Target, elongation factor 1-beta from Methanococcales: MATVIAKIKAMPTSPEINKETLKESLKELVEKFGAKCRGVIDEPLAFGLYSVFIMVEMEEQEGGMDPIEEAMNALDDVESAEVVELSLV

Starting binder, a nanobody (VHH): QVQLQESGGGLVQPGGSLRLSCAASGFTFRNFVMYWVRQAPEKGLEWVSTINPNGGRTYYKDSVKGRFTVSRDNAKNTLYLQMNSLKPEDAAQYYCATLDRSQGGKAYRGQGTQVTVSS

Modelled complex:
């Protein structure tokens, strides 16, 4: 049974979304799926925009990170979320 | 090469309307989130609006909600900003913008179009 680590990039709907609140929401969401948050950071872009990267650890399973990614995309404060890196451990 | 060219600015009285356009080229426009940002004299760039790739979700700075409408026509590679009920505070150089994640999140914007609001 392998452990999967994914780096997920989330973009807020606007720069007015509080970045620390968004980071907490993403952490809570991944934990609801039984995954572990190994870290979360934000990265400034331009025009006050930022992105959030969250490192998600879970055991390998059917569908992979798709359910988590879909749930993130459904959040009111998330414009988009996508897996940008995958690793097996 | 990403190219963005804004147009449609001008002088308008308070309460008036303007429609800005942004012609896009050099990238697959329909796949990119687009933004409107603005800059008043001696101020930094200020985010105004966001529109997702298919146009189904739009977002606005609180001070412009209900007055501004962002839209896009992906067949024409064009972004729009309809500005109604303009206030002196809206006077600025307006830019359309995007982020290119394939180049480390590099920001692109056009040369801008000037919106002036005076009585």
């Amino acid at each position: 049974m392998a452990t999967v680590i994914a780096k997920i990039k989330a973009m807020p709907t606007s720069p007015e979304i509080n970045k620390e609140t968004l980071k907490e929401s993403l952490k809570e969401l991944v934990e609801k799926f039984g995954a572990k948050c190994r870290g979360v950071i934000d990265e400034p872009l331009a025009f006050g925009l930022y992105s959030v990267f969250i490192m998600v650890e879970m055991e390998e399973q059917e569908g992979g990170m798709d359910p988590i990614e879909e749930a993130m995309n459904a959040l009111d404060d998330v414009e988009s979320a996508e897996v940008v890196e995958l690793s097996l451990v | 090469q990403v190219q963005l060219q804004e147009s449609g600015g001008g002088l308008v009285q308070p309460g008036g309307s303007l429609r800005l356009s942004c012609a896009a080229s050099g990238f697959t426009f329909r796949n990119f989130v687009m933004y409107w940002v603005r800059q008043a004299p001696e101020k930094g760039l200020e985010w105004v609006s966001t529109i997702n790739p298919n146009g189904g979700r739009t977002y606005y700075k609180d001070s412009v909600k209900g007055r501004f409408t962002v839209s896009r026509d992906n067949a024409k590679n064009t972004l729009y900003l309809q500005m109604n009920s303009l206030k002196p505070e809206d006077a600025a150089q307006y830019y359309c913008a995007t982020l290119d994640r394939s180049q480390g999140g590099k920001a692109y914007r056009g040369q801008g179009t000037q919106v002036t609001v005076s009585s």

The site on the target comprises strand residues K9, M11, L45, A46, L49, E79 and S80, and loop residues T13, S14, P15, E16 and F47. In the starting complex, binder V37, L45, A97 and A107 gather around target F47, while binder W47 lies against target S14, P15 and E16. Numbering is sequential along each chain, not by an antibody scheme. All structures and binding outcomes here are computed, not measured.

Candidate 1 replaces V with I at position 33 in CDR1 and Y with P at position 59 in CDR2. The old residues rest on target E79 and T13, respectively. Once these replacements are made, the predicted interaction is about the same. I33 and P59 keep those partners, which may explain the tolerance. The starting binder remains the baseline, the design on which the next candidate is built.

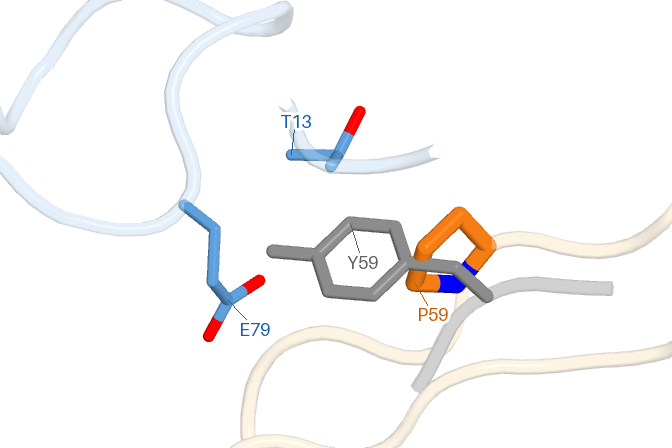
Y to P at position 59 beside target T13 and E79, with the old side chain gray, the new one orange and target residues blue. These views use one predicted model apiece and draw its polar contacts as dashes; the description keeps to bonds found in a majority of the models.

Candidate 2 changes V to K at position 33, against target E79, and R to Y at position 101 in CDR3, near the like charge of target K9. Introducing the pair lowers predicted affinity. The complex cannot be modelled reliably, so contacts do not explain why these seemingly sensible charge changes lose.

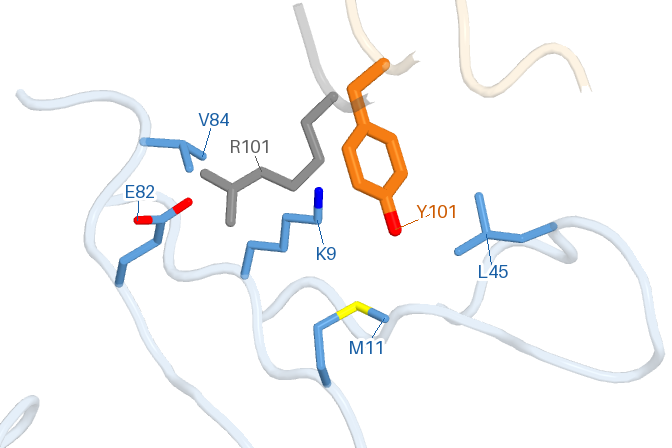
R to Y at position 101, with target K9, M11, L45, E82 and V84.

Candidate 3 changes V to R at position 33 and Y to L at position 59, which touch target E79 and T13, respectively. Scoring suggests poorer binding, and the binder's placement is uncertain. Neither candidate offering target E79 a positive charge from position 33 has helped, though each carries a second replacement.

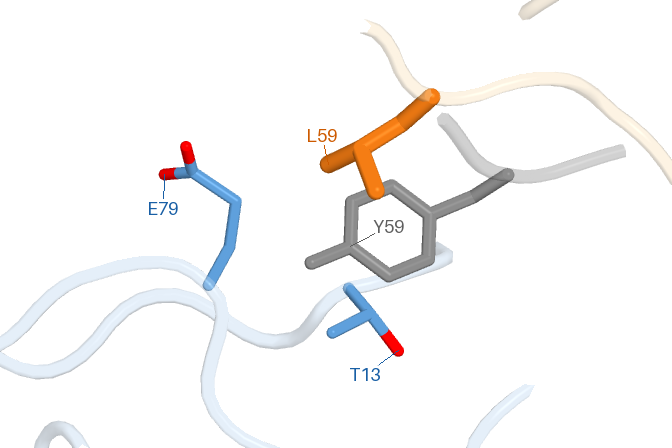
Y to L at position 59, with target T13 and E79.

Candidate 4 changes T to H at position 50 in CDR2 and S to A at position 102 in CDR3. T50 only grazes target T13, and S102 has no stable partner. The variant's predicted affinity increases, and it becomes the baseline. H50 hydrogen-bonds to target E79, while A102 stays unengaged. Binder V33 loosens from target E79, but K61 gains packing and D62 a backbone hydrogen bond with target E16. Histidine's longer reach toward the carboxylate is a likely reason, although neither replacement is tested alone.

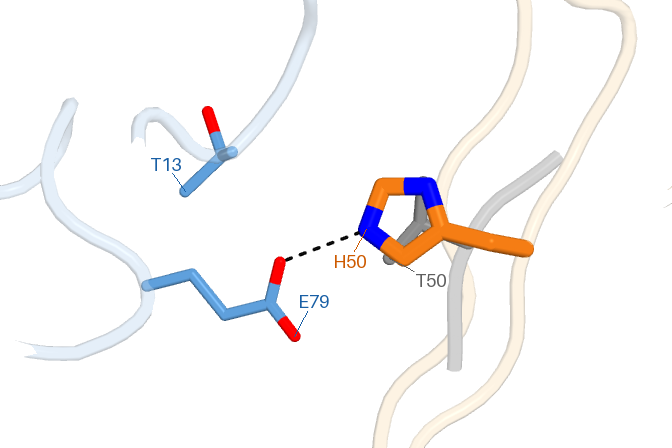
T to H at position 50, with target T13 and E79.

Candidate 5 changes F to I at position 29 in CDR1 and R to K at position 101. F29 makes no lasting target contact, whereas R101 in this baseline forms a salt bridge with target E79 and a hydrogen bond with target S80. With both replacements made, the predicted interaction is severely undermined. No dependable pose emerges. Lysine may be unable to reproduce arginine's spread of hydrogen bonds, or F29 may support its own loop.

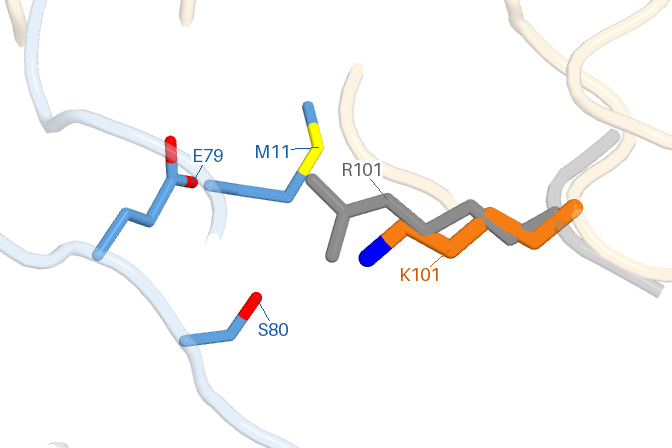
R to K at position 101, with target M11, E79 and S80.

Candidate 6 changes H to T at position 50 and R to Y at position 101. Both old residues bond to target E79, and R101 also to target S80. Introducing these replacements sharply lowers predicted affinity. The binding geometry is unresolved, but depriving one carboxylate of both polar partners is a plausible cause.

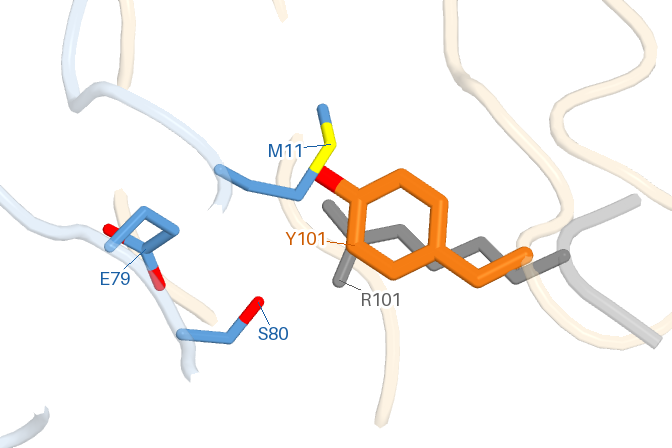
R to Y at position 101, with target M11, E79 and S80.

Candidate 7 changes Y to M at position 35 in CDR1 and T to K at position 98 in CDR3. Y35 leans on target L49, and T98 has no regular contact. Scoring suggests much poorer binding, with no trustworthy arrangement of the chains. Flexible methionine may cover the leucine less well than a flat ring, and the lysine could also disturb CDR3.

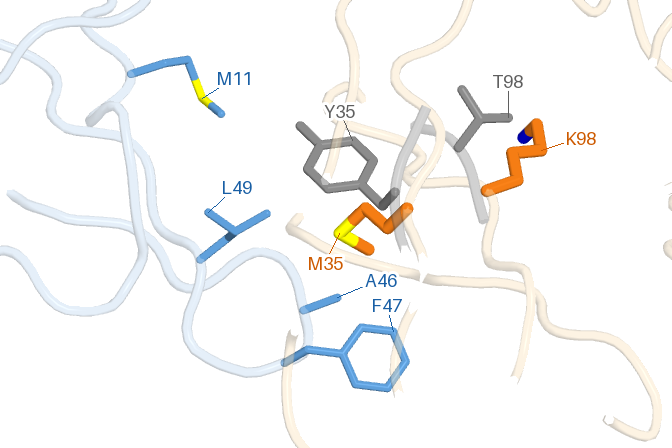
Y to M at position 35 and T to K at position 98, with target M11, A46, F47 and L49.

Candidate 8 changes Y to F at position 35 and L to V at position 99 in CDR3. Both old residues touch target L49, and L99 also meets target F47. The variant's predicted affinity falls steeply. F35 contacts both target residues, but V99 reaches only F47. The shorter valine probably leaves this hydrophobic patch underfilled, though the lost tyrosine hydroxyl may matter too.

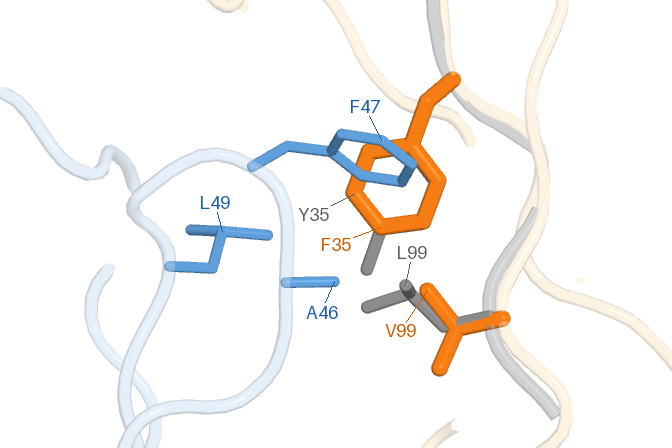
L to V at position 99 and Y to F at position 35, with the old binder overlaid on the new pose beside target A46, F47 and L49.

Candidate 9 changes H to D at position 50 and R to N at position 101, again the polar partners of target E79. Once these replacements are made, the modelled interaction is weakened. D50 puts a negative charge beside that glutamate, and N101 only skims target K9, M11, S80 and E82. Binder V33 regains packing on target E79 as Y59 loses it. Repulsion in place of attraction likely contributes to the loss.

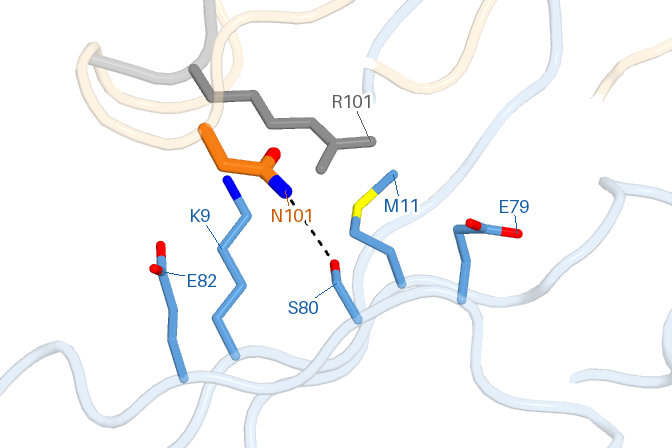
R to N at position 101, with target K9, M11, E79, S80 and E82.

Candidate 10 changes Y to F at position 59, which lies on target T13 and E79, and R to K at position 101, which bonds to target E79 and S80. Introducing the pair lowers predicted affinity. F59 keeps the ring's contacts and binder D62 gains packing on target E16, but K101 loses both bonds and merely brushes target K9. This hints that positive charge alone cannot substitute for arginine.

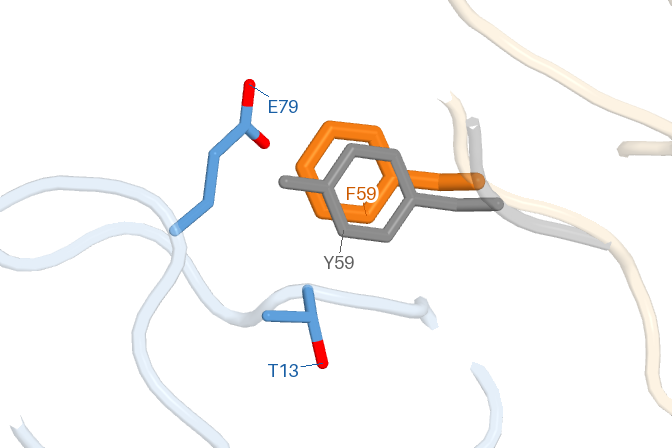
Y to F at position 59, with target T13 and E79.

Candidate 11 changes H to T at position 50 and R to P at position 101, which between them hold target E79 and S80. Scoring suggests far poorer binding. T50 scarcely reaches target T13, and P101 scarcely reaches target K9. Binder Y59 also leaves target E79, and D62 loses its backbone bond to target E16. The shorter side chains seem to loosen the wider interface, and proline may constrain CDR3 as well.

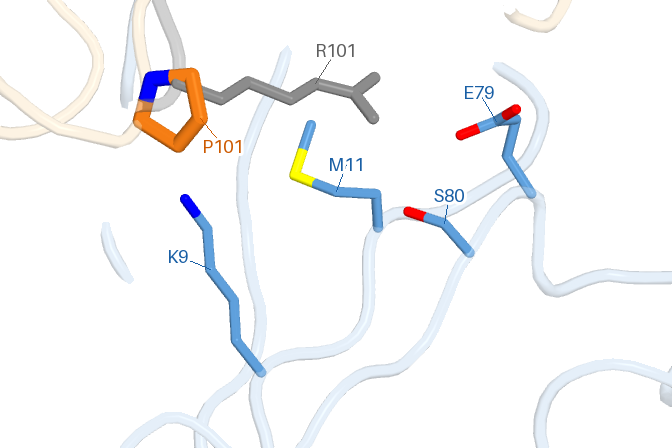
R to P at position 101, with target K9, M11, E79 and S80.

Candidate 12 changes V to L at position 33, now only in glancing contact with target E79, and Y to I at position 59, against target T13 and E79. The variant's predicted affinity decreases greatly. Its pose is too uncertain to read, but branched isoleucine may be a poor substitute for a broad ring spanning those residues.

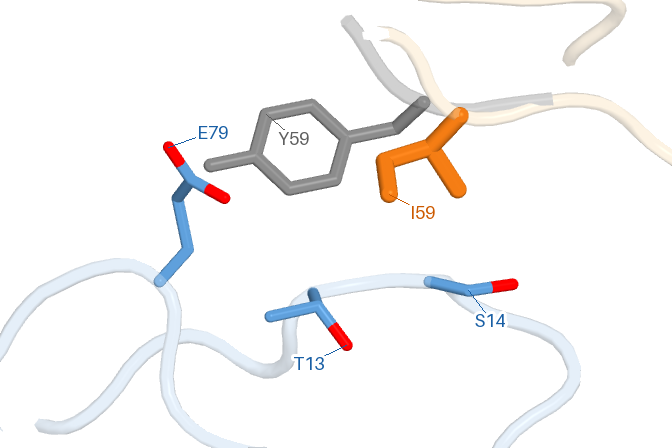
Y to I at position 59, with target T13, S14 and E79.

Candidate 13 changes Y to H at position 59, on target T13 and E79, and L to V at position 99, on target F47 and L49. With both in place, the predicted interaction is badly undermined, and no clear binding mode appears. Both candidates containing V99 fare much worse, consistent with a need for leucine's reach, though neither isolates it.

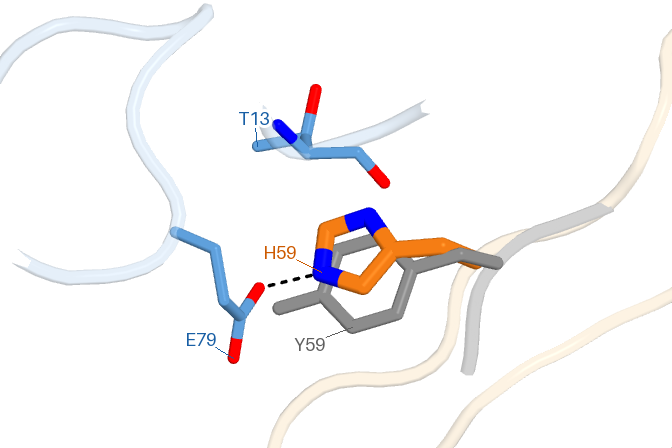
Y to H at position 59, with target T13 and E79.

Candidate 14 changes T to W at position 98 and G to D at position 105, both CDR3 positions without a consistent target contact. Introducing them raises predicted affinity, making this the baseline. D105 forms a salt bridge with target K9 and packs against target L45, while W98 only grazes target F47. Binder H50 adds a hydrogen bond to the backbone of target T13. Giving the target lysine an acidic partner is the likeliest source of the gain.

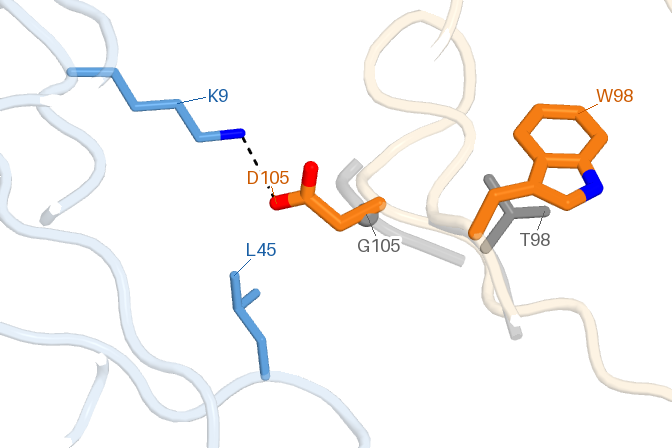
G to D at position 105 and T to W at position 98, with target K9 and L45.

Candidate 15 changes N to S at position 54 in CDR2, which has no settled partner, and W back to T at position 98, at the fringe of target F47. Scoring suggests better binding, and both replacements enter the baseline. S54 remains unengaged, T98 also just brushes target F47, and H50 loses its bond to the backbone of target T13, so the contacts do not explain the improvement. Tryptophan appears dispensable, which supports D105 as the useful part of the previous candidate.

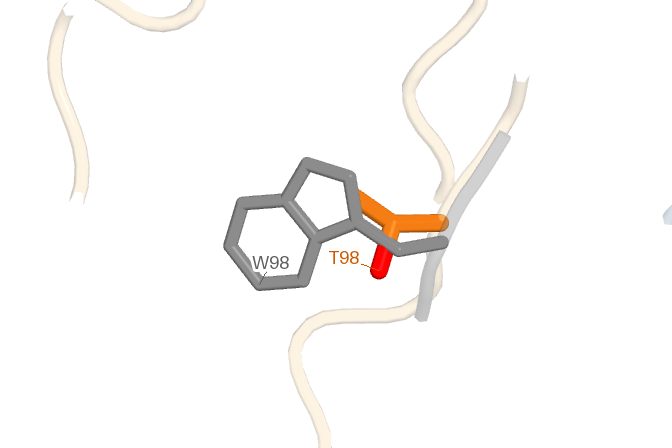
W to T at position 98, with no target residue near enough to draw.

Candidate 16 changes Y to T at position 59, on target T13 and E79, and R to G at position 101, which in this baseline rests on target M11 near K9. The variant's predicted affinity drops sharply. T59 touches target S14 instead, and G101 has no stable contact. A new salt bridge from binder R57 to target E79 and a restored bond from H50 to the backbone of target T13 evidently fail to offset the loss of two large side chains.

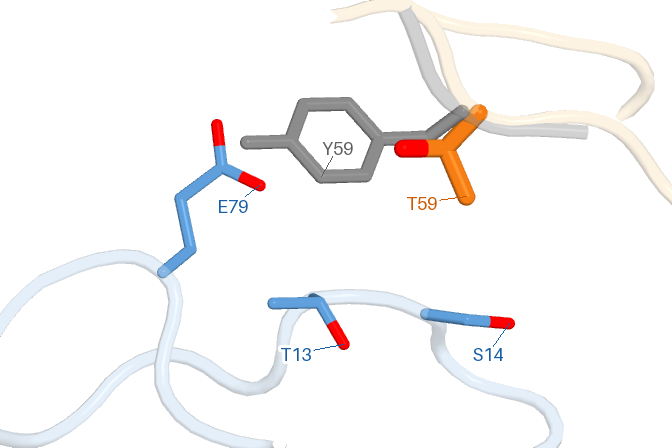
Y to T at position 59, with target T13, S14 and E79.

The best design overall is candidate 15: QVQLQESGGGLVQPGGSLRLSCAASGFTFRNFVMYWVRQAPEKGLEWVSHINPSGGRTYYKDSVKGRFTVSRDNAKNTLYLQMNSLKPEDAAQYYCATLDRAQGDKAYRGQGTQVTVSS

It carries T to H at position 50, N to S at position 54, S to A at position 102 and G to D at position 105. It is predicted to bind far better than the start, with moderate confidence in the modelled interface.

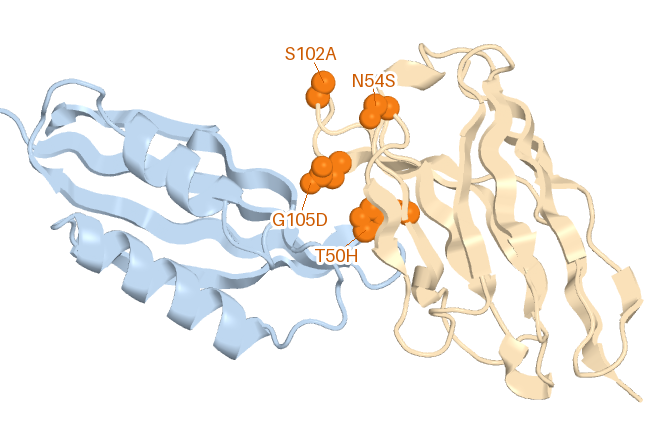
The final complex, with the target pale blue, the binder pale orange and side chains that differ from the start as orange spheres.

The predictions favor a binder that covers target F47 and L49 with hydrophobic side chains: V37, L45, A97 and A107 around the phenylalanine, Y35 on the leucine, and L99 spanning both. Around that patch, they favor a hydrogen-bonding H50 for target E79, an acidic D105 for target K9, and a broad ring such as Y59 across target T13 and E79. Binder W47, K61 and D62 hold the target loop from S14 to E16, though they are never varied. Arginine is preferred at position 101 despite the nearby target K9, as every candidate replacing it loses. Because the replacements come in pairs, the cautions are inferences: avoid an acid at position 50, a shorter side chain at 99, and trading away Y35 or R101, even for a close chemical relative.